Reading an Antibody Interface on a ThiS Family Protein, One Change at a Time

How does one binder satisfy a surface that asks for opposite things? The target here is a ThiS family protein from an unclassified deltaproteobacterium. The face in question sets a cluster of acidic side chains close to a lysine, lays greasy strand residues beside them, and ends in a polar loop. Charge, oily surface and hydrogen bonds all have a place, and the puzzle is which goes where.

The binder is an antibody Fv, with a heavy chain (HC) and a light chain (LC). Every structure and every outcome below is computed, not measured, and may be mistaken.

Target sequence: MAEVNIQGIFGNRFLREKFILNLKEGVSIKEVFSKIDSHLKIKFFKKNLKGLSGGIVILVNGQPVRSPSESDISIKDDDQISILRVIAGG
Starting antibody: VH: EVQLVESGGGLVQPGGSLRLSCAASGLTIRLYRMRWVRQAPGKGLEWVSLITLSGRTSYADSVKGRFIISRHNSKNILYLQMNSLRAEDTAVYFCARSYMAFTLDVWGQGTAVTVSA VL: DIQLTQSPSFLSASVGDRVTITCRASQGIYIALAWYQQKPGRAPKLLIYAASILQSGVPSRFSGSGSGTVFTLTISSLQPEDFATYYCQQGYSYLLTFGQGTKLEIK

Predicted structure:
Amino acid sequence: MAEVNIQGIFGNRFLREKFILNLKEGVSIKEVFSKIDSHLKIKFFKKNLKGLSGGIVILVNGQPVRSPSESDISIKDDDQISILRVIAGG
Amino acid sequence: EVQLVESGGGLVQPGGSLRLSCAASGLTIRLYRMRWVRQAPGKGLEWVSLITLSGRTSYADSVKGRFIISRHNSKNILYLQMNSLRAEDTAVYFCARSYMAFTLDVWGQGTAVTVSA
Amino acid sequence: DIQLTQSPSFLSASVGDRVTITCRASQGIYIALAWYQQKPGRAPKLLIYAASILQSGVPSRFSGSGSGTVFTLTISSLQPEDFATYYCQQGYSYLLTFGQGTKLEIK
């Protein structure tokens, strides 16, 4: 089971969400984004994969994914995906 | 409300064993990464062990081979079996829920373990 | 292991003061840093995660900043209830490590 955590303002919604994906085999970040949109009944993450900027951070097991649209990372059982909107310090 | 309550601490001799329990309410422990963290008297925090959603386990080097983290999903209880205890294992033991970016957002109040001859 | 070093280890300040505590990581950890408050005889309480995101229910006088290797926790106007020990913790690795702590005493 993989864990998805979402925190921040995405589109016109503030999200503070956690849900579990039951993955028997690895899936792409793009597929995870489609599952997020389906779960939340929105059309944001899949369509904005290439346009995710302005303080949006994606962490897989604490490690950043800087170019999610071009990433070959396979999300597997026990992975944690965190999608955060942060404001730069200072 | 979300709560973690540890029990099973006490006084034990070096080489002895002790099992800690962490009862959860308001959360389902199988849906979270769960951890044990300890704090020696007057010292800082030290991570001890992790159990993942699938039941994979990890341990700090200082306890590997001696401690076993486990859970009982239907009872909603996390365990720490501590074997071959040493004086340096003396600490308050906390169970905690891992959340966002491996942070620990829910903690129990701790249970004290004293290892002394 | 990723080592975290806090400075100062001990801090004395007055109510109303602005207080800053620094955490330095032995390697880059991006924003995978959390701050905790612990009062004597109590469990730690999460204040800040992802370097700068305030945990729900935490007063807005607490803030965090930084990325990479240097991080700060700031209390903008110190209150009597803020007397505690503060810890940073890295979440870059599942092998979590904590800073040694900063004990904050109110004059």

Numbering runs sequentially along each chain. Residues marked HC or LC belong to the binder; the others belong to the target. Each mutant is compared with the parent sequence, meaning the best design so far.

1. Q: The first mutant carries HC R33→S + HC L53→N + HC Y99→I + LC Y92→D, one change in each of four binding loops (CDR-H1, H2, H3 and L3). How does it compare with the parent sequence?
A: It is a far poorer predicted binder, so the parent stays. In the parent, HC R33 forms a salt bridge with E3 and hydrogen-bonds to the backbone of D78 and D79, HC L53 covers M1 and I20, HC Y99 makes a backbone hydrogen bond to Q80, and LC Y92 holds Q63. The mutant's modelled pose is too uncertain to show what replaces these, and four changes at once leave the blame unassigned.

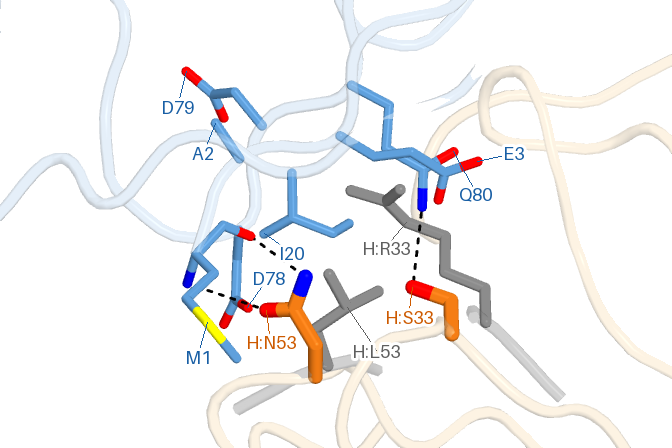
HC R33→S and HC L53→N near target residues M1, E3, I20, D78 and Q80, with the old side chains in gray, the new ones in orange and the target's residues in blue. Each close-up shows one of several predicted models, with close polar atoms joined by dashes; the description keeps to bonds found in a majority of the models.

2. Q: What follows from HC R33→F in CDR-H1 + LC Y30→F in CDR-L1?
A: The mutant is predicted to strengthen binding, and it becomes the new parent. HC R33 gives up its salt bridge and hydrogen bonds, while HC F33 lies against E3, D78 and Q80. LC F30 keeps the tyrosine's contacts with V57, L59 and P64. Elsewhere, HC L53 now touches E3, HC Y99 touches N5, and the LC Y94 side chain hydrogen-bonds to the backbone of D78. Perhaps broad aromatic contact repays the lost charge pairing, but the two changes share the credit.

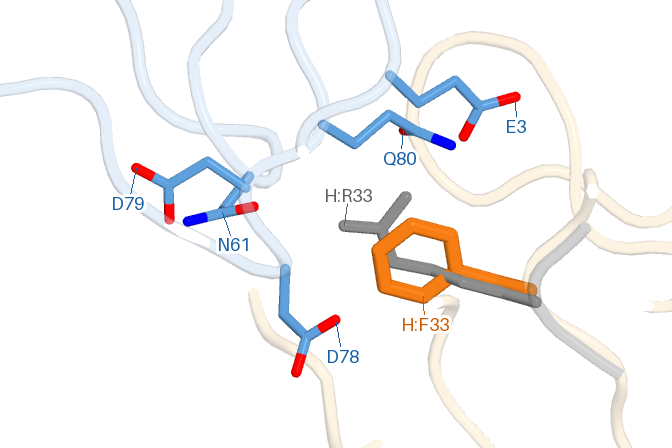
HC R33→F beside target residues E3, D78, D79 and Q80.

3. Q: HC Y32→T swaps a large aromatic in CDR-H1 for a small polar residue. Does the calculation notice?
A: Hardly: the mutant is predicted to bind about as well as the parent, which is kept. HC Y32 rests on K18, and HC T32 only grazes it. Meanwhile HC L31 gains contact with M1 and I20, and HC R97 sits near K18 with the same charge. The new greasy contacts may offset the lost cover.

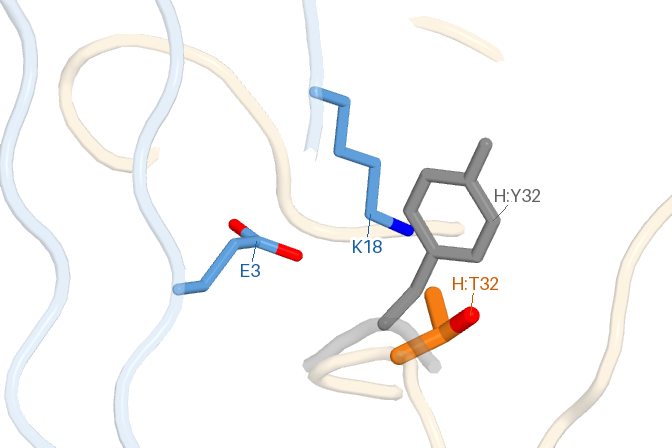
HC Y32→T near target residues E3 and K18.

4. Q: Now take HC L31→F + HC F33→L in CDR-H1, with LC A50→V in CDR-L2 and LC G91→E in CDR-L3. What happens to the prediction?
A: The mutant is strongly disfavored by the calculation, and the parent stays. There, HC L31 makes a backbone hydrogen bond to K18, HC F33 covers E3, D78 and Q80, LC A50 lightly meets L84, and LC G91 lightly meets N61 and G62. No dependable placement emerges for the mutant, so its contacts cannot explain the drop or separate the four changes.

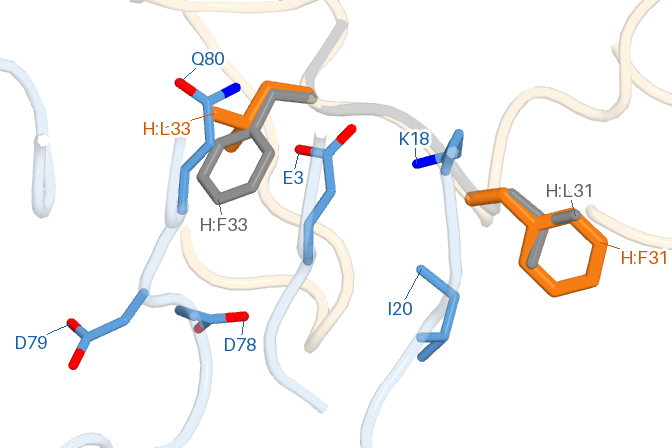
HC F33→L and HC L31→F laid onto the earlier design's pose, near target residues E3, K18, I20, D78 and Q80.

5. Q: HC L53→T in CDR-H2 + LC A50→M in CDR-L2 makes one side chain smaller and more polar, the other longer. How does the pair fare?
A: It underperforms the parent badly in silico, and the parent is retained. HC L53 packs against M1 and E3 and makes a backbone hydrogen bond to D78; LC A50 has only a light contact with L84. The mutant's pose is again unreliable. Threonine offers less greasy surface than leucine, which may matter, but methionine could be at fault instead.

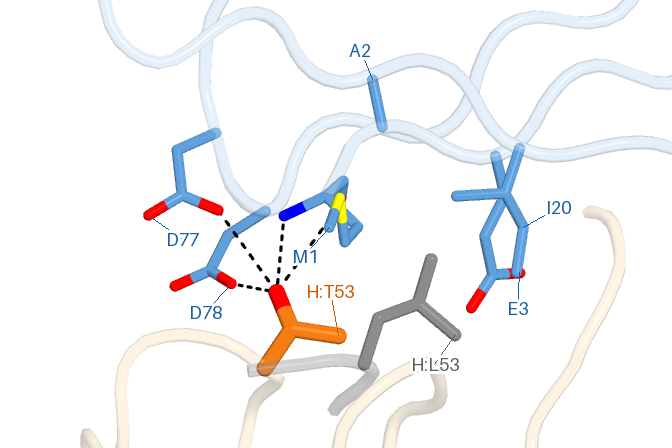
HC L53→T near target residues M1, E3, I20, D77 and D78.

6. Q: LC S52→V, in CDR-L2, trades a small polar residue for a small greasy one. Which way does it tip the balance?
A: Neither way: predicted binding is essentially unchanged, and the parent stays. Serine and valine alike make only marginal contact with V86. A position this far to the side probably has little influence.

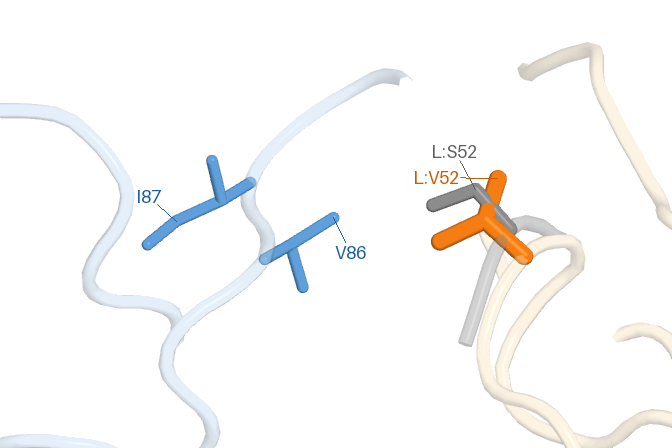
LC S52→V near target residues V86 and I87.

7. Q: What does the light chain do with LC F30→L in CDR-L1 + LC Y92→N in CDR-L3?
A: The modelled interface deteriorates, and the parent is kept. LC F30 spans V57, L59 and P64, whereas LC L30 reaches only P64. LC Y92 loses its backbone hydrogen bond to Q63 and its packing there, leaving LC N92 with a faint contact to N61. LC S93 gains a hydrogen bond to N61, and HC A101 packs on Q80, but HC F33 and HC L53 both leave E3, and HC Y99 loses its backbone bond to Q80. Two smaller side chains probably cover less of the target, though their shares cannot be separated.

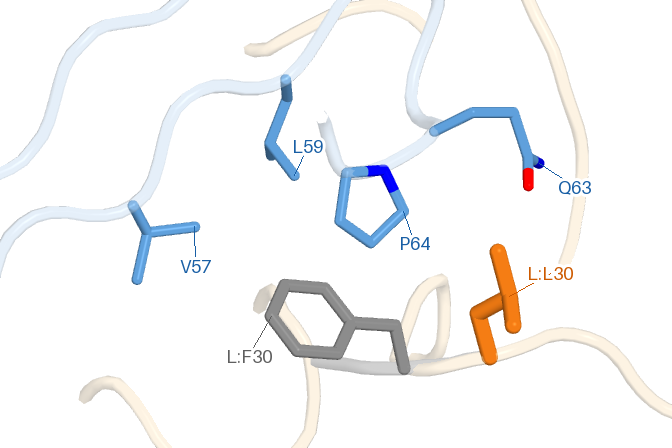
LC F30→L near target residues V57, L59, Q63 and P64.

8. Q: LC A32→V adds a little greasy bulk in CDR-L1. Is that useful here?
A: Yes, by prediction: the mutant outperforms the parent in silico and replaces it. LC A32 sits against G62, while LC V32 reaches L59, a greasy partner that plausibly suits it. The LC Y92 side chain also gains a hydrogen bond to Q63, although HC A101 loses a backbone one to Q80.

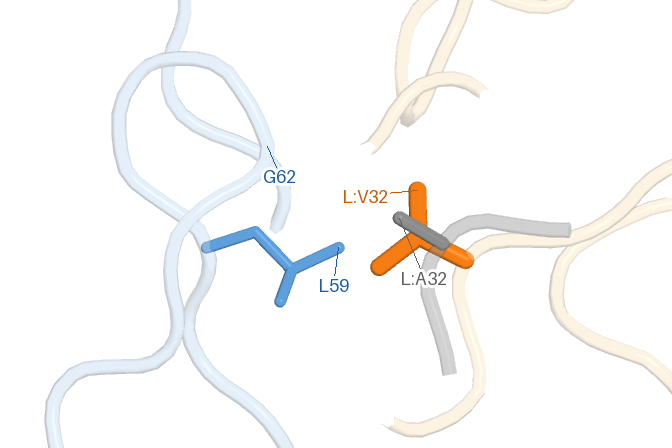
LC A32→V near target residues L59 and G62.

9. Q: HC Y99→G removes an entire side chain from CDR-H3. What is the verdict?
A: The mutant is favored by the calculation and becomes the parent. HC Y99 packs on N5; HC G99 instead makes a backbone hydrogen bond to Q80. LC Y94 pays for this, losing its contacts with N61 and its hydrogen bond to the backbone of D78. Less bulk may let the loop settle closer, but the contacts explain the gain only in part.

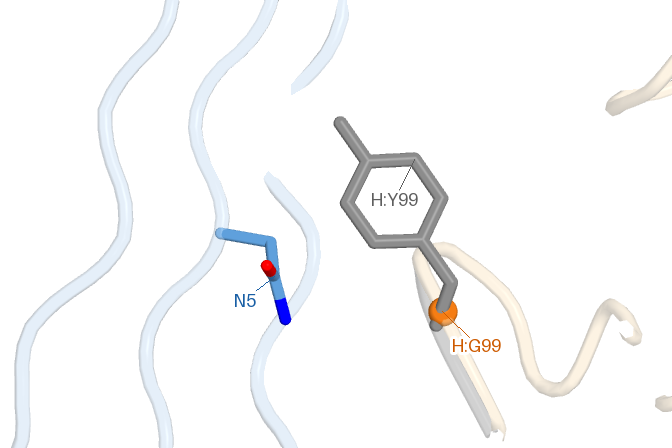
HC Y99→G near target residue N5.

10. Q: HC F102→I in CDR-H3 + LC I31→E in CDR-L1 puts a smaller greasy residue in one loop and a negative charge in another. How does the mutant rank?
A: It is a far poorer predicted binder, and the parent stays. HC I102 still packs on N61 and Q80 but loses the backbone hydrogen bond to Q80. LC I31 leaves V57, and LC E31 forms a salt bridge with R66. LC Y49 gains a hydrogen bond to Q7, yet LC F30 lets go of V57 and L59, and HC M100 of I6. A charge beside this oily patch may be unwelcome, but the pair does not isolate it.

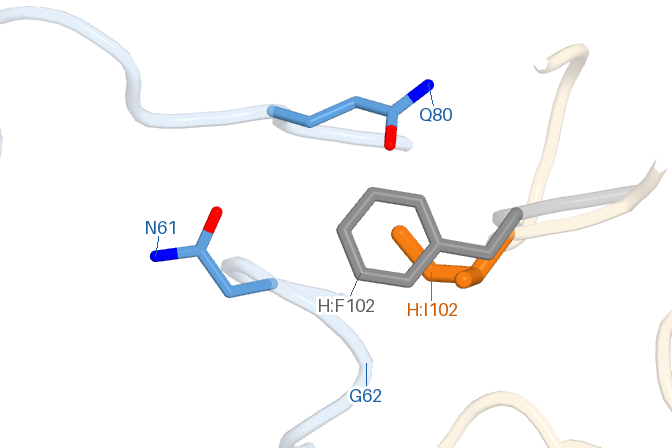
HC F102→I near target residues N61, G62 and Q80.

11. Q: LC Y94→R places a long, positively charged side chain in CDR-L3. Does it change the prediction?
A: Not noticeably; the mutant matches the parent, which is kept. LC Y94 has no lasting contact with the target in this parent, and LC R94 only brushes N61. HC F102 gains contact with G62, while HC G99 and HC F102 lose backbone hydrogen bonds to Q80. The arginine seems to find no firm partner here.

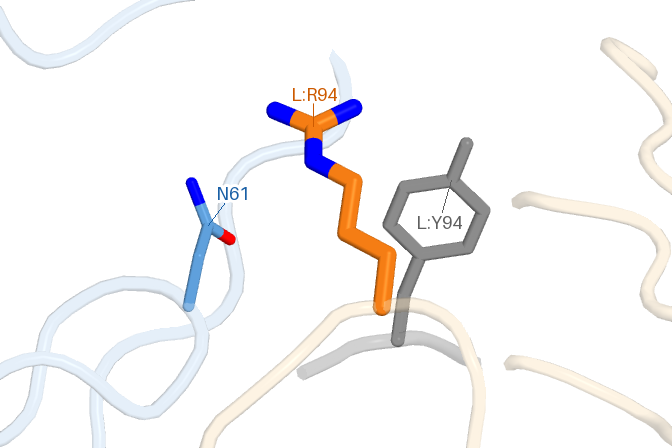
LC Y94→R near target residue N61.

12. Q: HC Y32→N returns to CDR-H1, this time with an amide. What comes of it?
A: Predicted affinity stays level, and so does the parent. HC Y32 packs on K18; HC N32 hydrogen-bonds to it. HC L31 loses its own backbone hydrogen bond to K18, HC R97 sits near that lysine with like charge, and HC M100 gains S82. It looks like an even trade of one kind of contact for another.

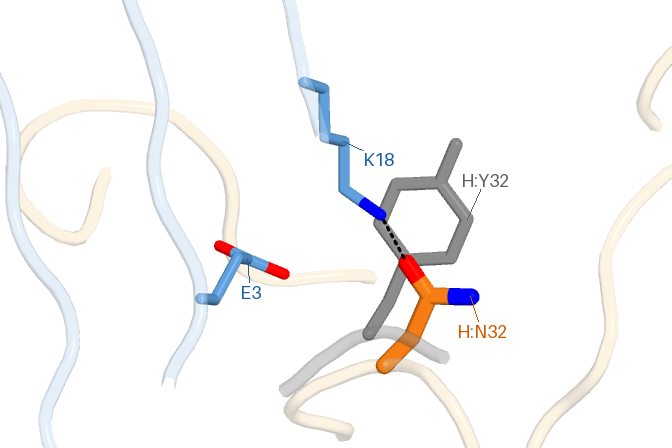
HC Y32→N near target residues E3 and K18.

13. Q: Suppose glutamine goes in twice, as HC Y32→Q in CDR-H1 + LC F30→Q in CDR-L1. What then?
A: The mutant is predicted to weaken binding greatly, and the parent is retained. HC Q32 hydrogen-bonds to K18, but HC L31 loses its backbone bond there and HC R97 brings like charge near. LC Q30 keeps P64 and gives up V57 and L59. A polar side chain is likely a poor match for that greasy pair, though the changes are not tested apart.

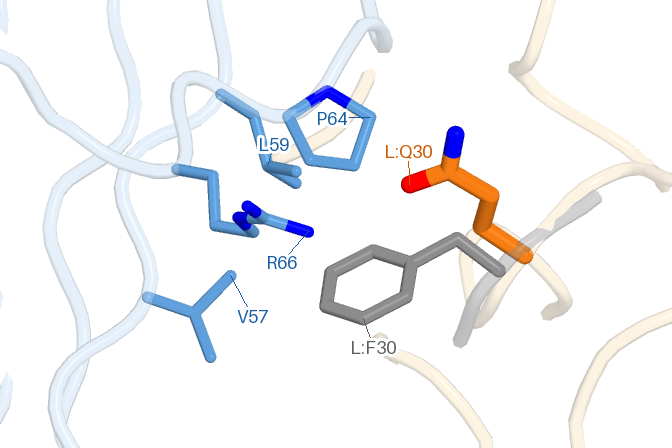
LC F30→Q near target residues V57, L59, P64 and R66.

14. Q: HC Y32→E + HC F33→N makes neighboring CDR-H1 positions acidic and polar. Does K18 reward the new charge?
A: A salt bridge with K18 does form, but the mutant is a poorer predicted binder and the parent stays. HC E32 also lies near E3, where like charges should repel. HC N33 keeps Q80 but not E3 or D78, and HC F102 loses its backbone bond to Q80. New contacts from HC L31 and HC L53 to I20, and from HC M100 to S82, apparently do not compensate.

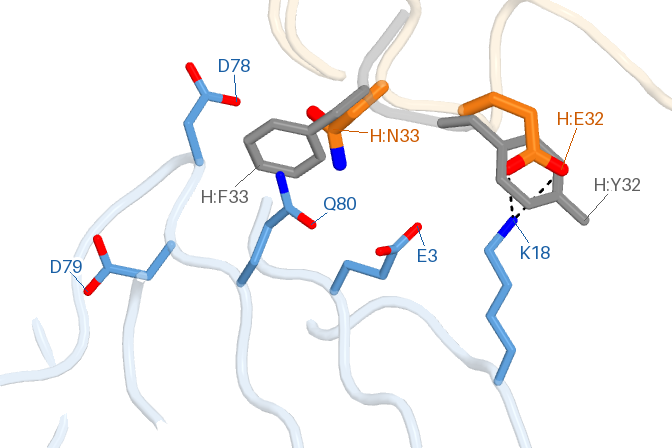
HC F33→N and HC Y32→E near target residues E3, K18, D78 and Q80.

15. Q: HC F102→N replaces an aromatic in CDR-H3 with a small amide. Gain, loss or neither?
A: Neither, as far as the calculation can tell, and the parent remains. HC F102 packs on N61 and Q80 and makes a backbone hydrogen bond to Q80; HC N102 touches N61, G62 and Q80 only lightly. HC G99 loses its backbone bond to Q80, and HC M100 gains S82. The contacts suggest a loss that the prediction does not show.

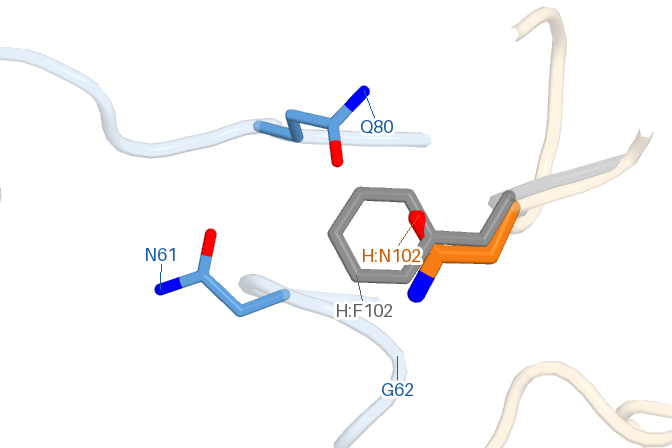
HC F102→N near target residues N61, G62 and Q80.

16. Q: HC Y32→N + HC S54→R + HC F102→N + LC Y94→R combines three changes already seen singly with a new one in CDR-H2. Does the sum differ from its parts?
A: It does: the modelled interface improves, and this mutant becomes the parent. HC S54 hydrogen-bonds to D78; HC R54 keeps the backbone bond, adds a salt bridge with D77, and packs on M1, D77 and D78. LC R94 now hydrogen-bonds to N61, Q80 and the backbone of D78. HC N32 bonds to K18, HC N102 stays lightly placed, and HC L31 and HC L53 gain I20. Backbone bonds from HC L31 to K18 and HC G99 to Q80 disappear. Positive charge facing acidic residues is a plausible reason, but HC S54→R is never tested alone.

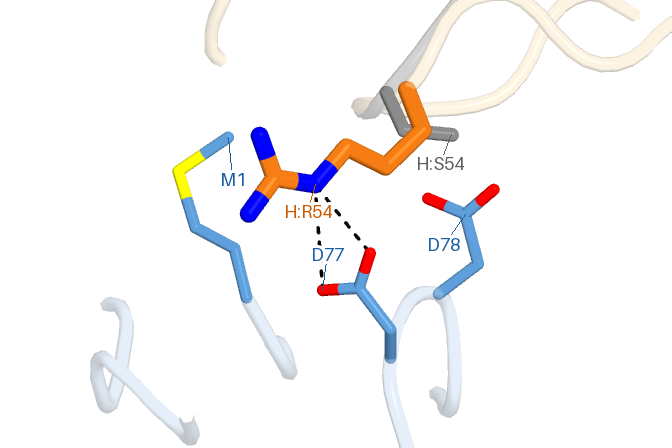
HC S54→R near target residues M1, D77 and D78.

17. Q: Last comes HC R54→I + HC A101→V + LC I31→V + LC Y92→F, in CDRs H2, H3, L1 and L3. Does greasier chemistry help?
A: No, the mutant is disfavored by the calculation, and the parent stands. HC I54 keeps D78 but loses the salt bridge with D77. HC V101 trades a backbone bond to S82 for packing on L84, LC V31 loses V57, and LC F92 keeps Q63 without the side-chain hydrogen bond. HC R56 also loses its salt bridge with D78. Lost charge pairing may contribute, but no single change can be blamed.

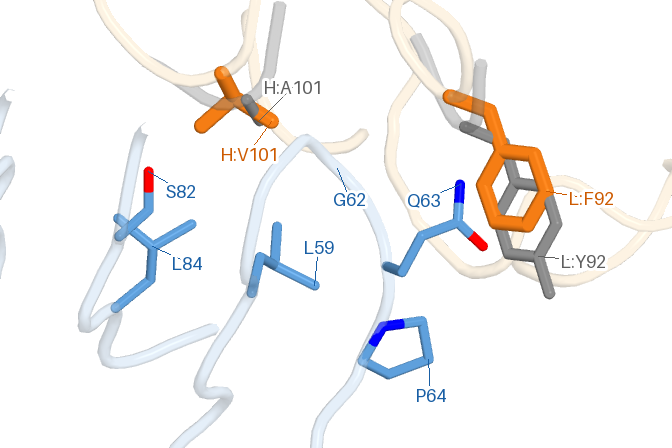
LC Y92→F and HC A101→V near target residues L59, Q63, P64, S82 and L84.

The overall best is therefore the mutant from paragraph 16, predicted to bind far better than the starting antibody.

Final antibody: VH: EVQLVESGGGLVQPGGSLRLSCAASGLTIRLNFMRWVRQAPGKGLEWVSLITLRGRTSYADSVKGRFIISRHNSKNILYLQMNSLRAEDTAVYFCARSGMANTLDVWGQGTAVTVSA VL: DIQLTQSPSFLSASVGDRVTITCRASQGIFIVLAWYQQKPGRAPKLLIYAASILQSGVPSRFSGSGSGTVFTLTISSLQPEDFATYYCQQGYSRLLTFGQGTKLEIK

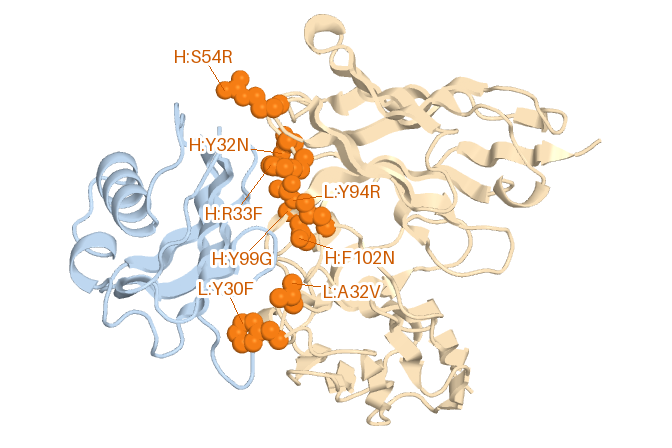
The whole final complex, with the target in pale blue, the binder in pale orange, and the side chains that differ from the start as orange spheres.

What does this target want from a binder? The predictions favor an aromatic at HC 33, against E3, D78 and Q80, and phenylalanine at LC 30, across V57, L59 and P64. Smaller or more polar replacements at either place appear only in losing mutants, always alongside other changes. They also favor leucine at HC 53, near M1 and I20, and tyrosine at LC 92, holding Q63, with the same caveat.

Two lessons rest on single changes: valine at LC 32 and glycine at HC 99 each improve the prediction. Arginine at HC 54 suits the acidic D77 and D78, but its evidence comes only from groups. HC 32, HC 102 and LC 94 tolerate certain swaps: asparagine is neutral alone at the first two, as is arginine at the third.

What should be avoided? Polar side chains facing V57 and L59 look risky, and so do new acidic residues: every mutant that adds one loses, though none tests the acid alone.